# Designing a minibinder against a DUF4031 domain-containing protein

This site on a DUF4031 domain-containing protein from Actinomycetota poses a mixed chemical problem. Its strands present aromatic rings and prolines, while nearby helices and loops carry arginines and aspartates. A binder must cover nonpolar surface without leaving buried charges unpaired. All structures and binding outcomes here are computational predictions, not measurements.

Target sequence: MSVLIDTPVWPGPRGWLFAHLVSDSSYAELHDFARELGVPGRAFDRDHYDIPEHLHARALALGAEHVSGRELVTRLRASGLRRPKFGPAAPAPSGEGSAVP

Starting binder, 83 residues: DLSEEEQRRLVKKHPEEFRIFRKKMEELKKKFREEAERLKEKGKEEELEELIAQFDFFMDSAFRLFLFGLAYYAEIPPDEDFQ

Predicted starting complex, target first:
């Protein structure tokens, strides 16, 4: 239903500030939005895109909902799309399947 | 994404950027710790859990964000739409 973006306060290189872009509905929605925003697919990091501050206004104009970083993470977790890098549990496979190399 | 070899190349090529990154990361960690203590002292358990989740999300993404920013913006010419 919504693509969410927080305030660009997260430090990146060259003194640039970044925001996070997520979906509370699906990765497909998020990828479609990022494509329209002009952000390359390789910017995707498991559950979000990192958006430099100079694209923030365009993201809002395309319909992203501005929320606090705390609310962004709360809604991302509630949607089931959060993918922790060092989390205690991996998603369950369908009973057979993928081996992690 | 970037292989470990490419990551090491970027770190070696941009030593001052990584020095600044580490300093900013320590400043952010300090701010998170101070806010967490404040919430604990006030008994705001739900807000504390949310802050911890936010911090975990940020720490998961911070180094990759920095590397992507270097690789992406150092190699892509400025675009009129970015200015």
């Amino acid at each position: 239903m919504s693509v969410l973006i927080d305030t660009p306060v997260w430090p990146g290189p060259r003194g640039w500030l970044f925001a996070h872009l997520v979906s509370d509905s699906s990765y497909a929605e998020l990828h479609d939005f990022a494509r329209e925003l002009g952000v390359p697919g390789r910017a995707f990091d498991r559950d979000h895109y990192d958006i430099p501050e100079h694209l923030h206004a365009r993201a809002l104009a395309l319909g992203a909902e501005h929320v606090s970083g705390r609310e962004l993470v709360t809604r991302l977790r509630a949607s089931g799309l959060r993918r922790p890098k060092f989390g205690p549990a991996a998603p369950a496979p369908s009973g057979e399947g993928s081996a992690v190399p | 994404d970037l292989s470990e070899e490419e990551q090491r190349r970027l770190v070696k090529k941009h030593p001052e950027e990584f020095r600044i990154f580490r300093k900013k990361m320590e400043e952010l960690k300090k701010k998170f710790r101070e806010e967490a203590e404040r919430l604990k002292e006030k008994g705001k358990e739900e807000e504390l859990e949310e802050l911890i989740a936010q911090f975990d999300f940020f720490m998961d993404s911070a180094f990759r964000l920095f590397l992507f920013g270097l690789a992406y913006y150092a190699e892509i010419p400025p675009d009129e739409d970015f200015q």

The binder meets the target mainly through its second and third helices. Each round makes substitutions in the best design so far, called the parent.

## Round 1

Under E17D/K44L/Q54E, the predicted interface becomes neither stronger nor weaker, so the parent stays. In binder helix 2, Asp17 trades a backbone hydrogen bond to target Arg14 for a salt bridge. In helix 3, Glu54 gains a salt bridge and a backbone hydrogen bond to target Arg70, while loop position 44 makes no lasting contact either way. Exposed ion pairs may barely repay the cost of displacing water.

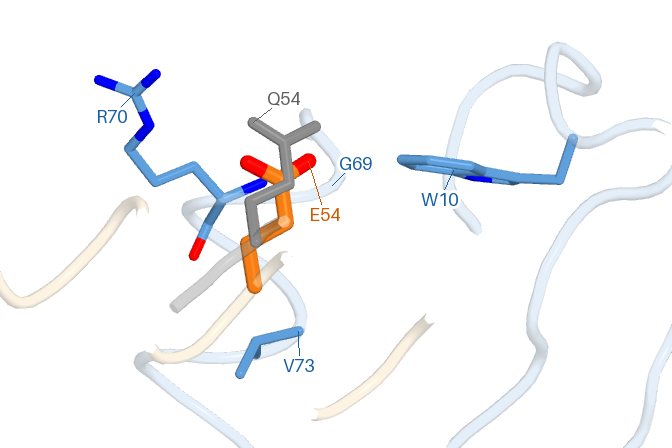
Q54E, with the old side chain gray, the new one orange, and target Trp10, Gly69, Arg70 and Val73 blue. Dashes in these pictures mark polar contacts in a single prediction; some don't hold up in repeat predictions, and the text doesn't count them.

## Round 2

For D60N/L65Q/L70V, the predicted outcome is a large loss of affinity, and the parent is kept. Along binder helix 3, Asn60 loses the salt bridge to target Arg82 and the hydrogen bond to the Lys85 backbone. Binder Gln65 leaves target Phe18, binder Val70 only grazes target Pro13, and the binder shifts. Lost charge pairing and lost packing could both contribute.

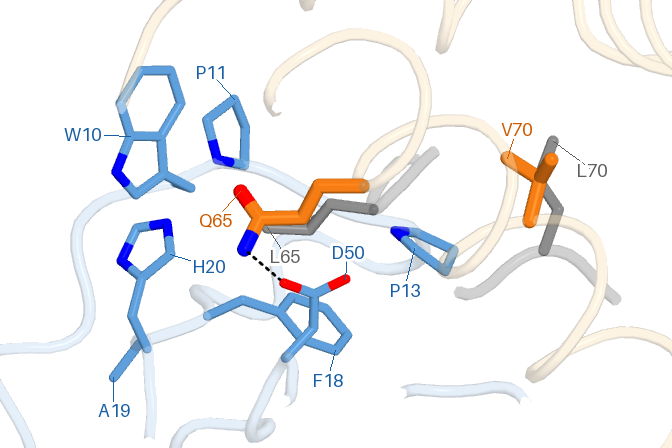
L65Q and L70V near target Pro13, Phe18 and Asp50.

## Round 3

With D56N/F58G/L65N in place, the binder is predicted to bind better, and this becomes the parent. All three lie in helix 3. Binder Asn56 remains marginal to target Arg82, and binder Asn65 keeps leucine's contacts with target Phe18 and Asp50, where an amide may better suit the carboxylate.

Removing the ring at binder position 58 sacrifices packing against target Trp10 and Pro11, but binder Met25 and Phe21, respectively, gain contact with them. Perhaps the ring holds helix 2 away, though no substitution is tested alone.

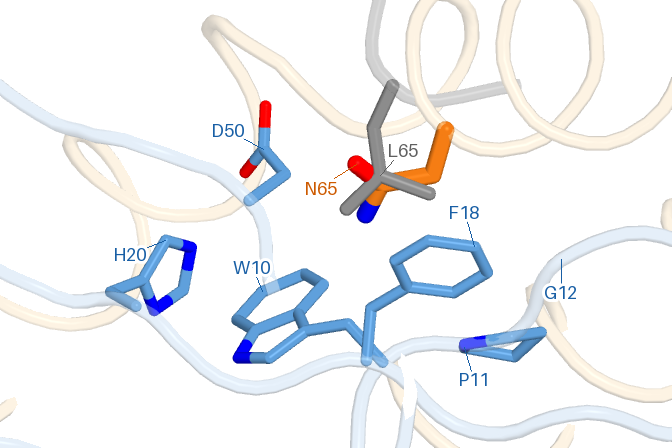
L65N beside target Phe18, His20 and Asp50.

## Round 4

The E17R/L28Y/Y73N variant is expected to bind far less tightly than the parent and is discarded. Binder Arg17 loses the salt bridge to target Arg14, which it may now repel, while binder Tyr28 stays on target Trp10. In helix 3, Asn73 hydrogen-bonds to target Arg14 but gives up tyrosine's packing against target Trp16, Phe18 and Pro52. The pose moves, possibly through both the charge reversal and the missing ring.

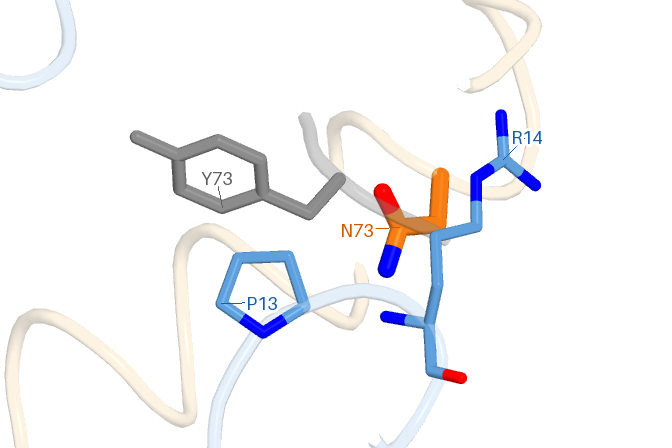
Y73N near target Pro13 and Arg14, with the old binder laid onto the new pose.

## Round 5

With Q54E alone, computed affinity roughly matches that of the parent, which stays. Binder Glu54 still lies against target Gly69 and Arg70 but loses Val73, and the salt bridge of round 1 does not appear. Placing an acid beside an arginine does not guarantee a gain.

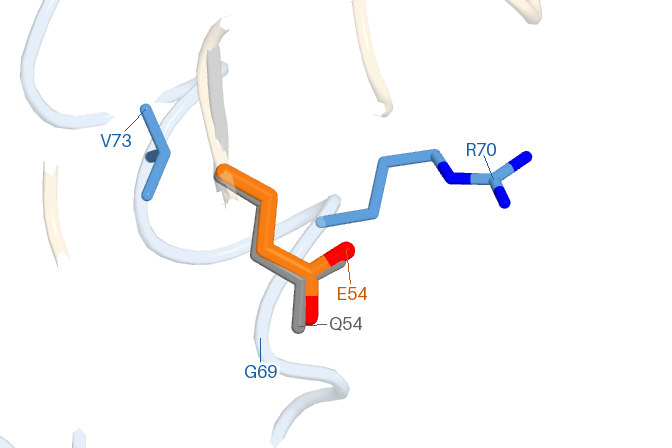
Q54E beside target Gly69, Arg70 and Val73.

## Round 6

The change P77Y is predicted to stabilize binding and is carried forward. Proline in this binder loop has no stable target partner, whereas tyrosine rests against target Trp16 and His54. Binder Asp79 also reaches target Arg14. This single substitution earns the credit, probably by covering more aromatic surface, though removing proline may also free the loop.

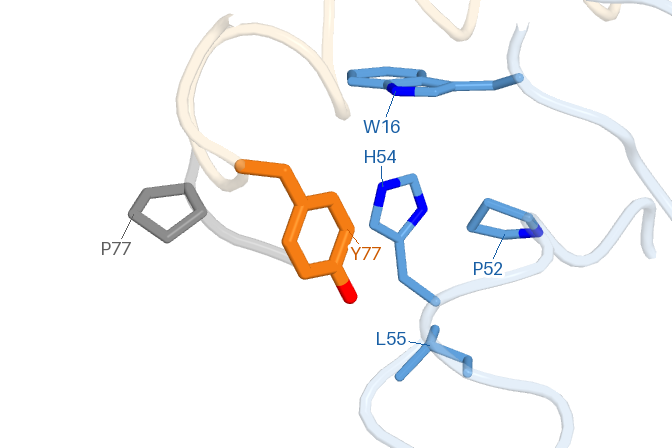
P77Y with target Trp16, Pro52, His54 and Leu55.

## Round 7

Under E50K, the modelled interface is about as strong as before, and the parent stands. In binder helix 3, either side chain lies against target Arg70. Tolerance of a charge reversal suggests that this contact owes little to charge.

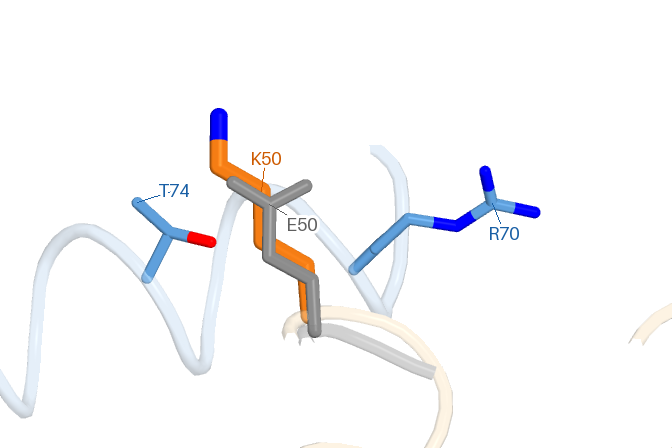
E50K beside target Arg70 and Thr74.

## Round 8

For E17D, the prediction is essentially no change in affinity, so binder Glu17 stays. The shorter aspartate exchanges the salt bridge to target Arg14 for a hydrogen bond to its backbone and packing against Pro13 and Arg14. The two arrangements appear comparable, consistent with round 1.

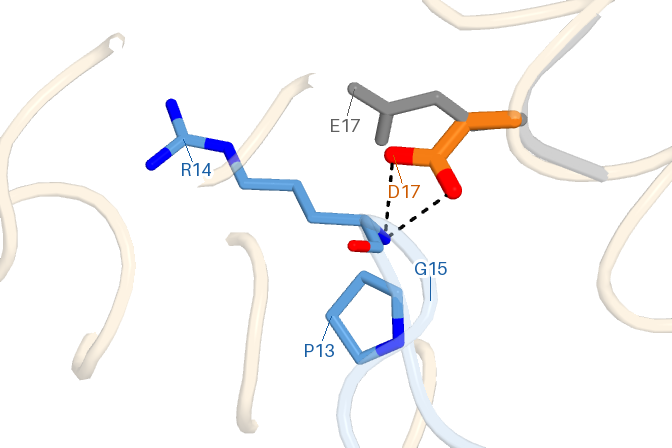
E17D near target Pro13, Arg14 and Gly15.

## Round 9

With A53E/F57K/Y77Q in place, the binder is predicted to bind far worse, and the set is dropped. The parent's Phe57, in helix 3, sits among target His20, His48, Leu72, Val73, Leu76 and Arg82. Lysine retains only Arg82, bringing like charges together. Binder Gln77 also loses the contacts gained in round 6. A new salt bridge from binder Glu53 to target Arg77 apparently cannot offset the removal of both rings.

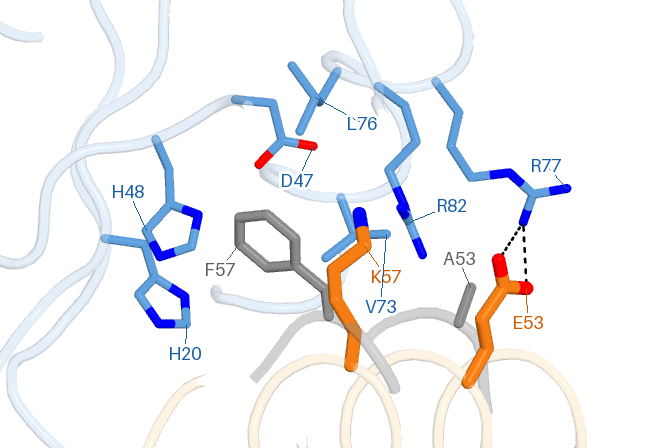
F57K and A53E among target His20, His48, Val73, Leu76, Arg77 and Arg82.

## Round 10

The K24R/E50L/S61K variant is expected to bind much less tightly than the parent, which stays. Binder Ser61, in helix 3, hydrogen-bonds to target His48 and Asp50. Lysine instead pairs with target Asp47 but approaches Arg46 and Arg82, so crowding and repulsion are plausible causes. Binder Arg24 adds a hydrogen bond to the backbone of target Gly15, and binder Leu50 remains against target Arg70; their separate effects are unknown.

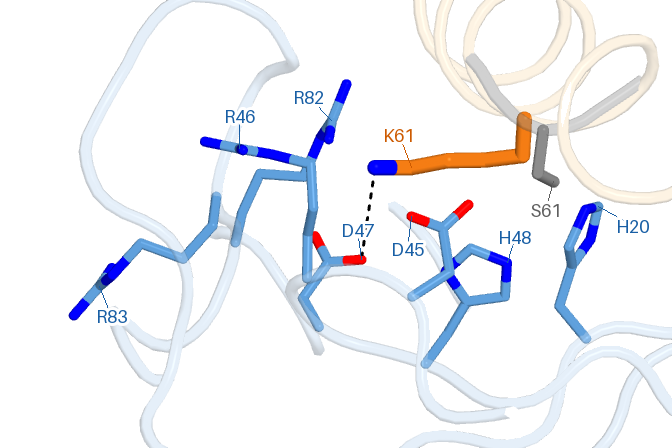
S61K among target Arg46, Asp47, His48 and Arg82.

## Round 11

With F21H/F32I/M59F, computed affinity decreases relative to the parent, and none is kept. In binder helix 2, His21 scarcely reaches target Pro11, where phenylalanine covers both Pro11 and Gly12. Binder Ile32 loses target Trp10, while Phe59 in helix 3 preserves methionine's contact with it. Thinner nonpolar coverage of this strand may explain the decline.

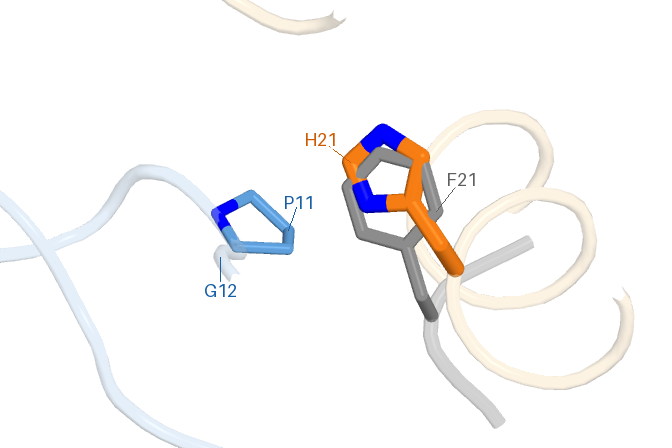
F21H beside target Pro11 and Gly12.

## Round 12

The change D60I is predicted to destabilize binding and is rejected. Binder Ile60 still touches target Lys85 but cannot form aspartate's salt bridge with target Arg82. The binder shifts and loses other contacts, including that of its Met59 with target Trp10. Together with round 2, this suggests that the carboxylate helps anchor helix 3.

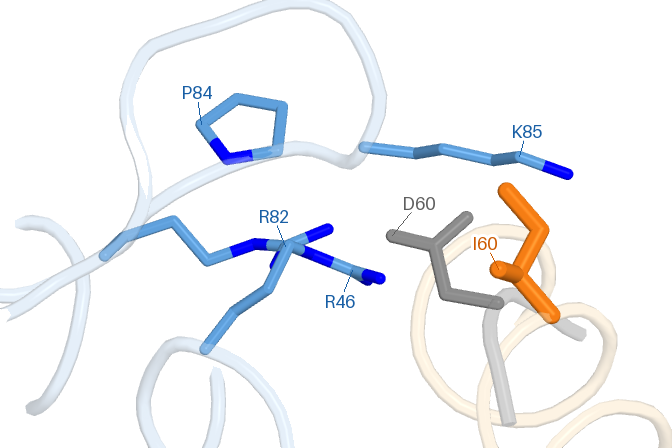
D60I near target Arg46, Arg82, Pro84 and Lys85.

## Round 13

Under A53D/G58F/N65L, the predicted interface becomes weaker, and the parent remains. Binder Asp53 gains a salt bridge to target Arg77, while binder Leu65 keeps asparagine's partners. The restored Phe58 meets target Trp10, but binder Met25 and Met59 lose it. This fits the crowding proposed in round 3, although the three effects cannot be separated.

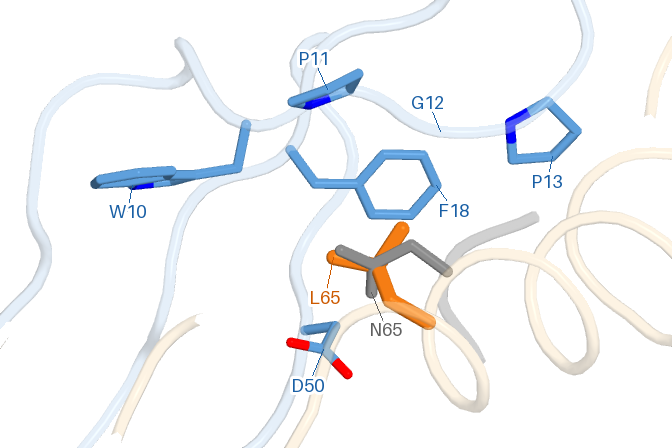
N65L with target Trp10, Phe18 and Asp50.

## Round 14

For L28K/S61G/G69T, the predicted outcome is a gain of affinity, making this the parent. In binder helix 2, Lys28 keeps target Trp10, adds Pro11 and hydrogen-bonds to the Val9 backbone; lysine offers both a nonpolar stem and a polar tip. In helix 3, Thr69 fits against target Pro13, Trp16 and Phe18, which glycine hardly reaches.

Binder Gly61 surrenders serine's hydrogen bonds to target His48 and Asp50. Either those bonds are worth little, or the other substitutions repay the loss.

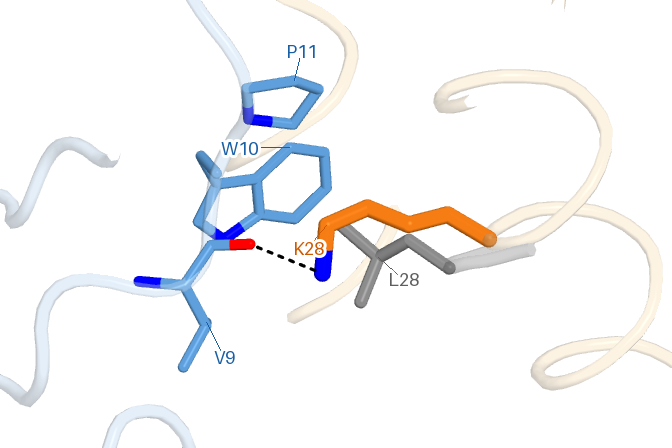
L28K against target Val9, Trp10 and Pro11.

## Round 15

With F68R in place, the binder is predicted to bind worse, so Phe68 stays in helix 3. Its ring lies against target Arg42 and Ala43. Arginine instead hydrogen-bonds to the Arg42 backbone and forms salt bridges with target Asp45 and Asp50, while binder Arg64 loses its own bond to that backbone. The new ion pairs probably fail to cover the cost of desolvation and lost packing.

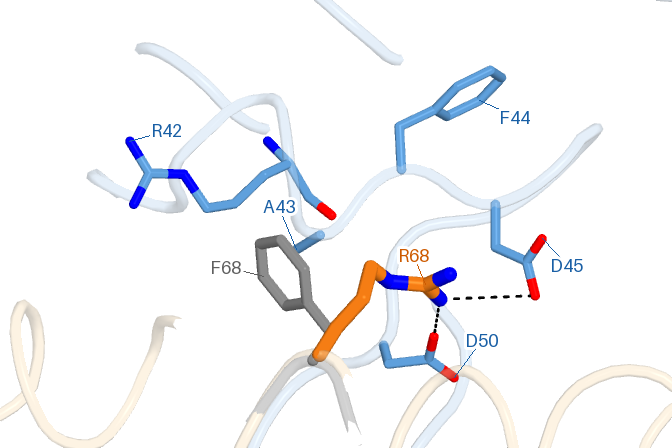
F68R among target Arg42, Ala43, Asp45 and Asp50.

## Round 16

The A53I/R64S/F66W variant is expected to bind less tightly than the parent and is set aside. Binder Arg64 hydrogen-bonds to the backbone of target Arg42, Ala43 and Phe44, and the short serine loses these bonds. Also in helix 3, Ile53 retains target Arg77, and Trp66 retains target Gly12 and Pro13. The contacts point toward R64S, though the bulkier substitutions may contribute.

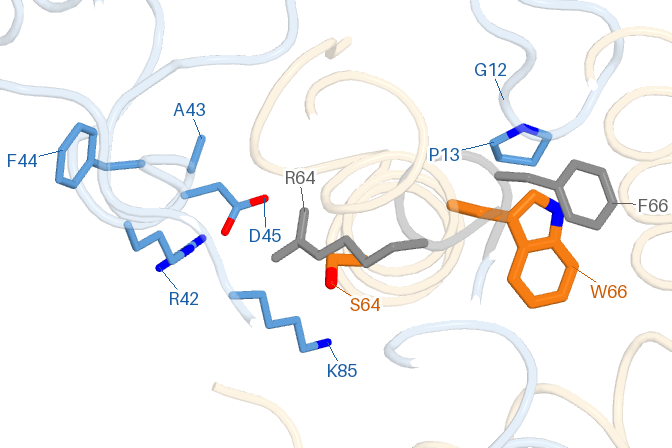
R64S and F66W with target Gly12, Pro13, Arg42, Ala43 and Phe44.

## Round 17

With F21L/E50P/F57L, computed affinity falls below that of the parent, which is retained. Binder Leu21 still meets target Pro11, but binder Leu57 loses the ring's contacts with target Leu72 and Leu76. Binder Pro50 only brushes target Arg70 and, lacking a backbone amide hydrogen, may strain helix 3. Both poorer packing and helix strain could matter.

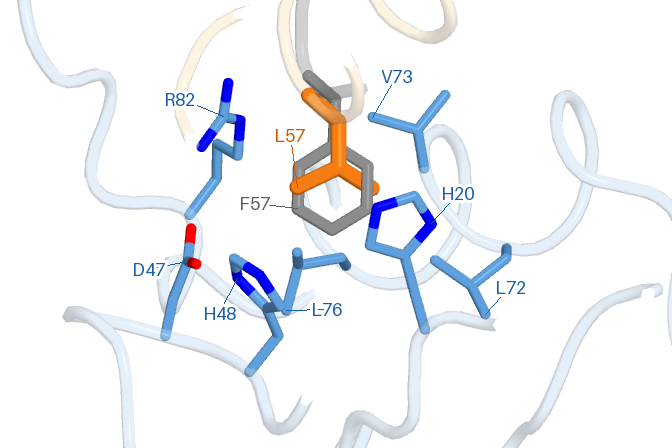
F57L among target His20, His48, Leu72, Val73, Leu76 and Arg82.

## The final design

The best design comes from round 14 and carries L28K/D56N/F58G/S61G/L65N/G69T/P77Y. It is predicted to bind far better than the start, with a confidently modelled interface.

Final sequence: DLSEEEQRRLVKKHPEEFRIFRKKMEEKKKKFREEAERLKEKGKEEELEELIAQFNFGMDGAFRNFLFTLAYYAEIYPDEDFQ

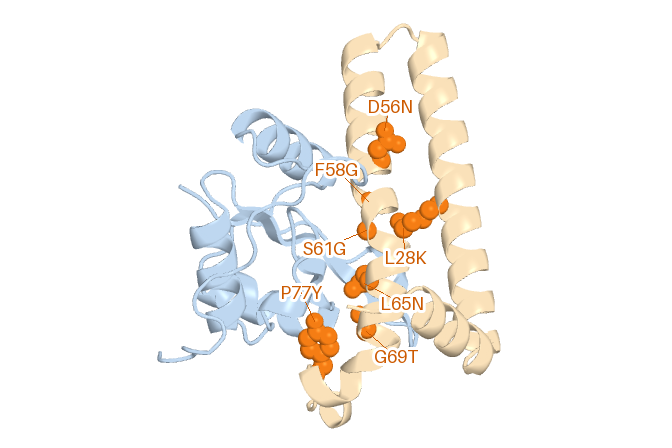
The final complex, with the target pale blue, the binder pale orange and side chains that differ from the start as orange spheres.

## What this target wants

The predictions favor broad nonpolar coverage secured by a few polar anchors. Single substitutions give the clearest support for binder Tyr77 near target Trp16, binder Phe68 against target Arg42 and Ala43, and binder Asp60 paired with target Arg82.

Combined substitutions suggest, less firmly, that the binder needs aromatic rings at 57 for the pocket around target Leu72 and Leu76, at 21 for target Pro11, and at 73 for target Trp16. They also favor binder Arg64 for backbone hydrogen bonds, Gly58 together with Asn56 and Asn65, and Lys28 together with Gly61 and Thr69.

Binder positions 17, 50 and 54 tolerate the single substitutions tried, without predicted benefit. The predictions discourage lysine near target Arg82, removal of the acid at binder position 60, and trading well-seated aromatic rings for extra salt bridges.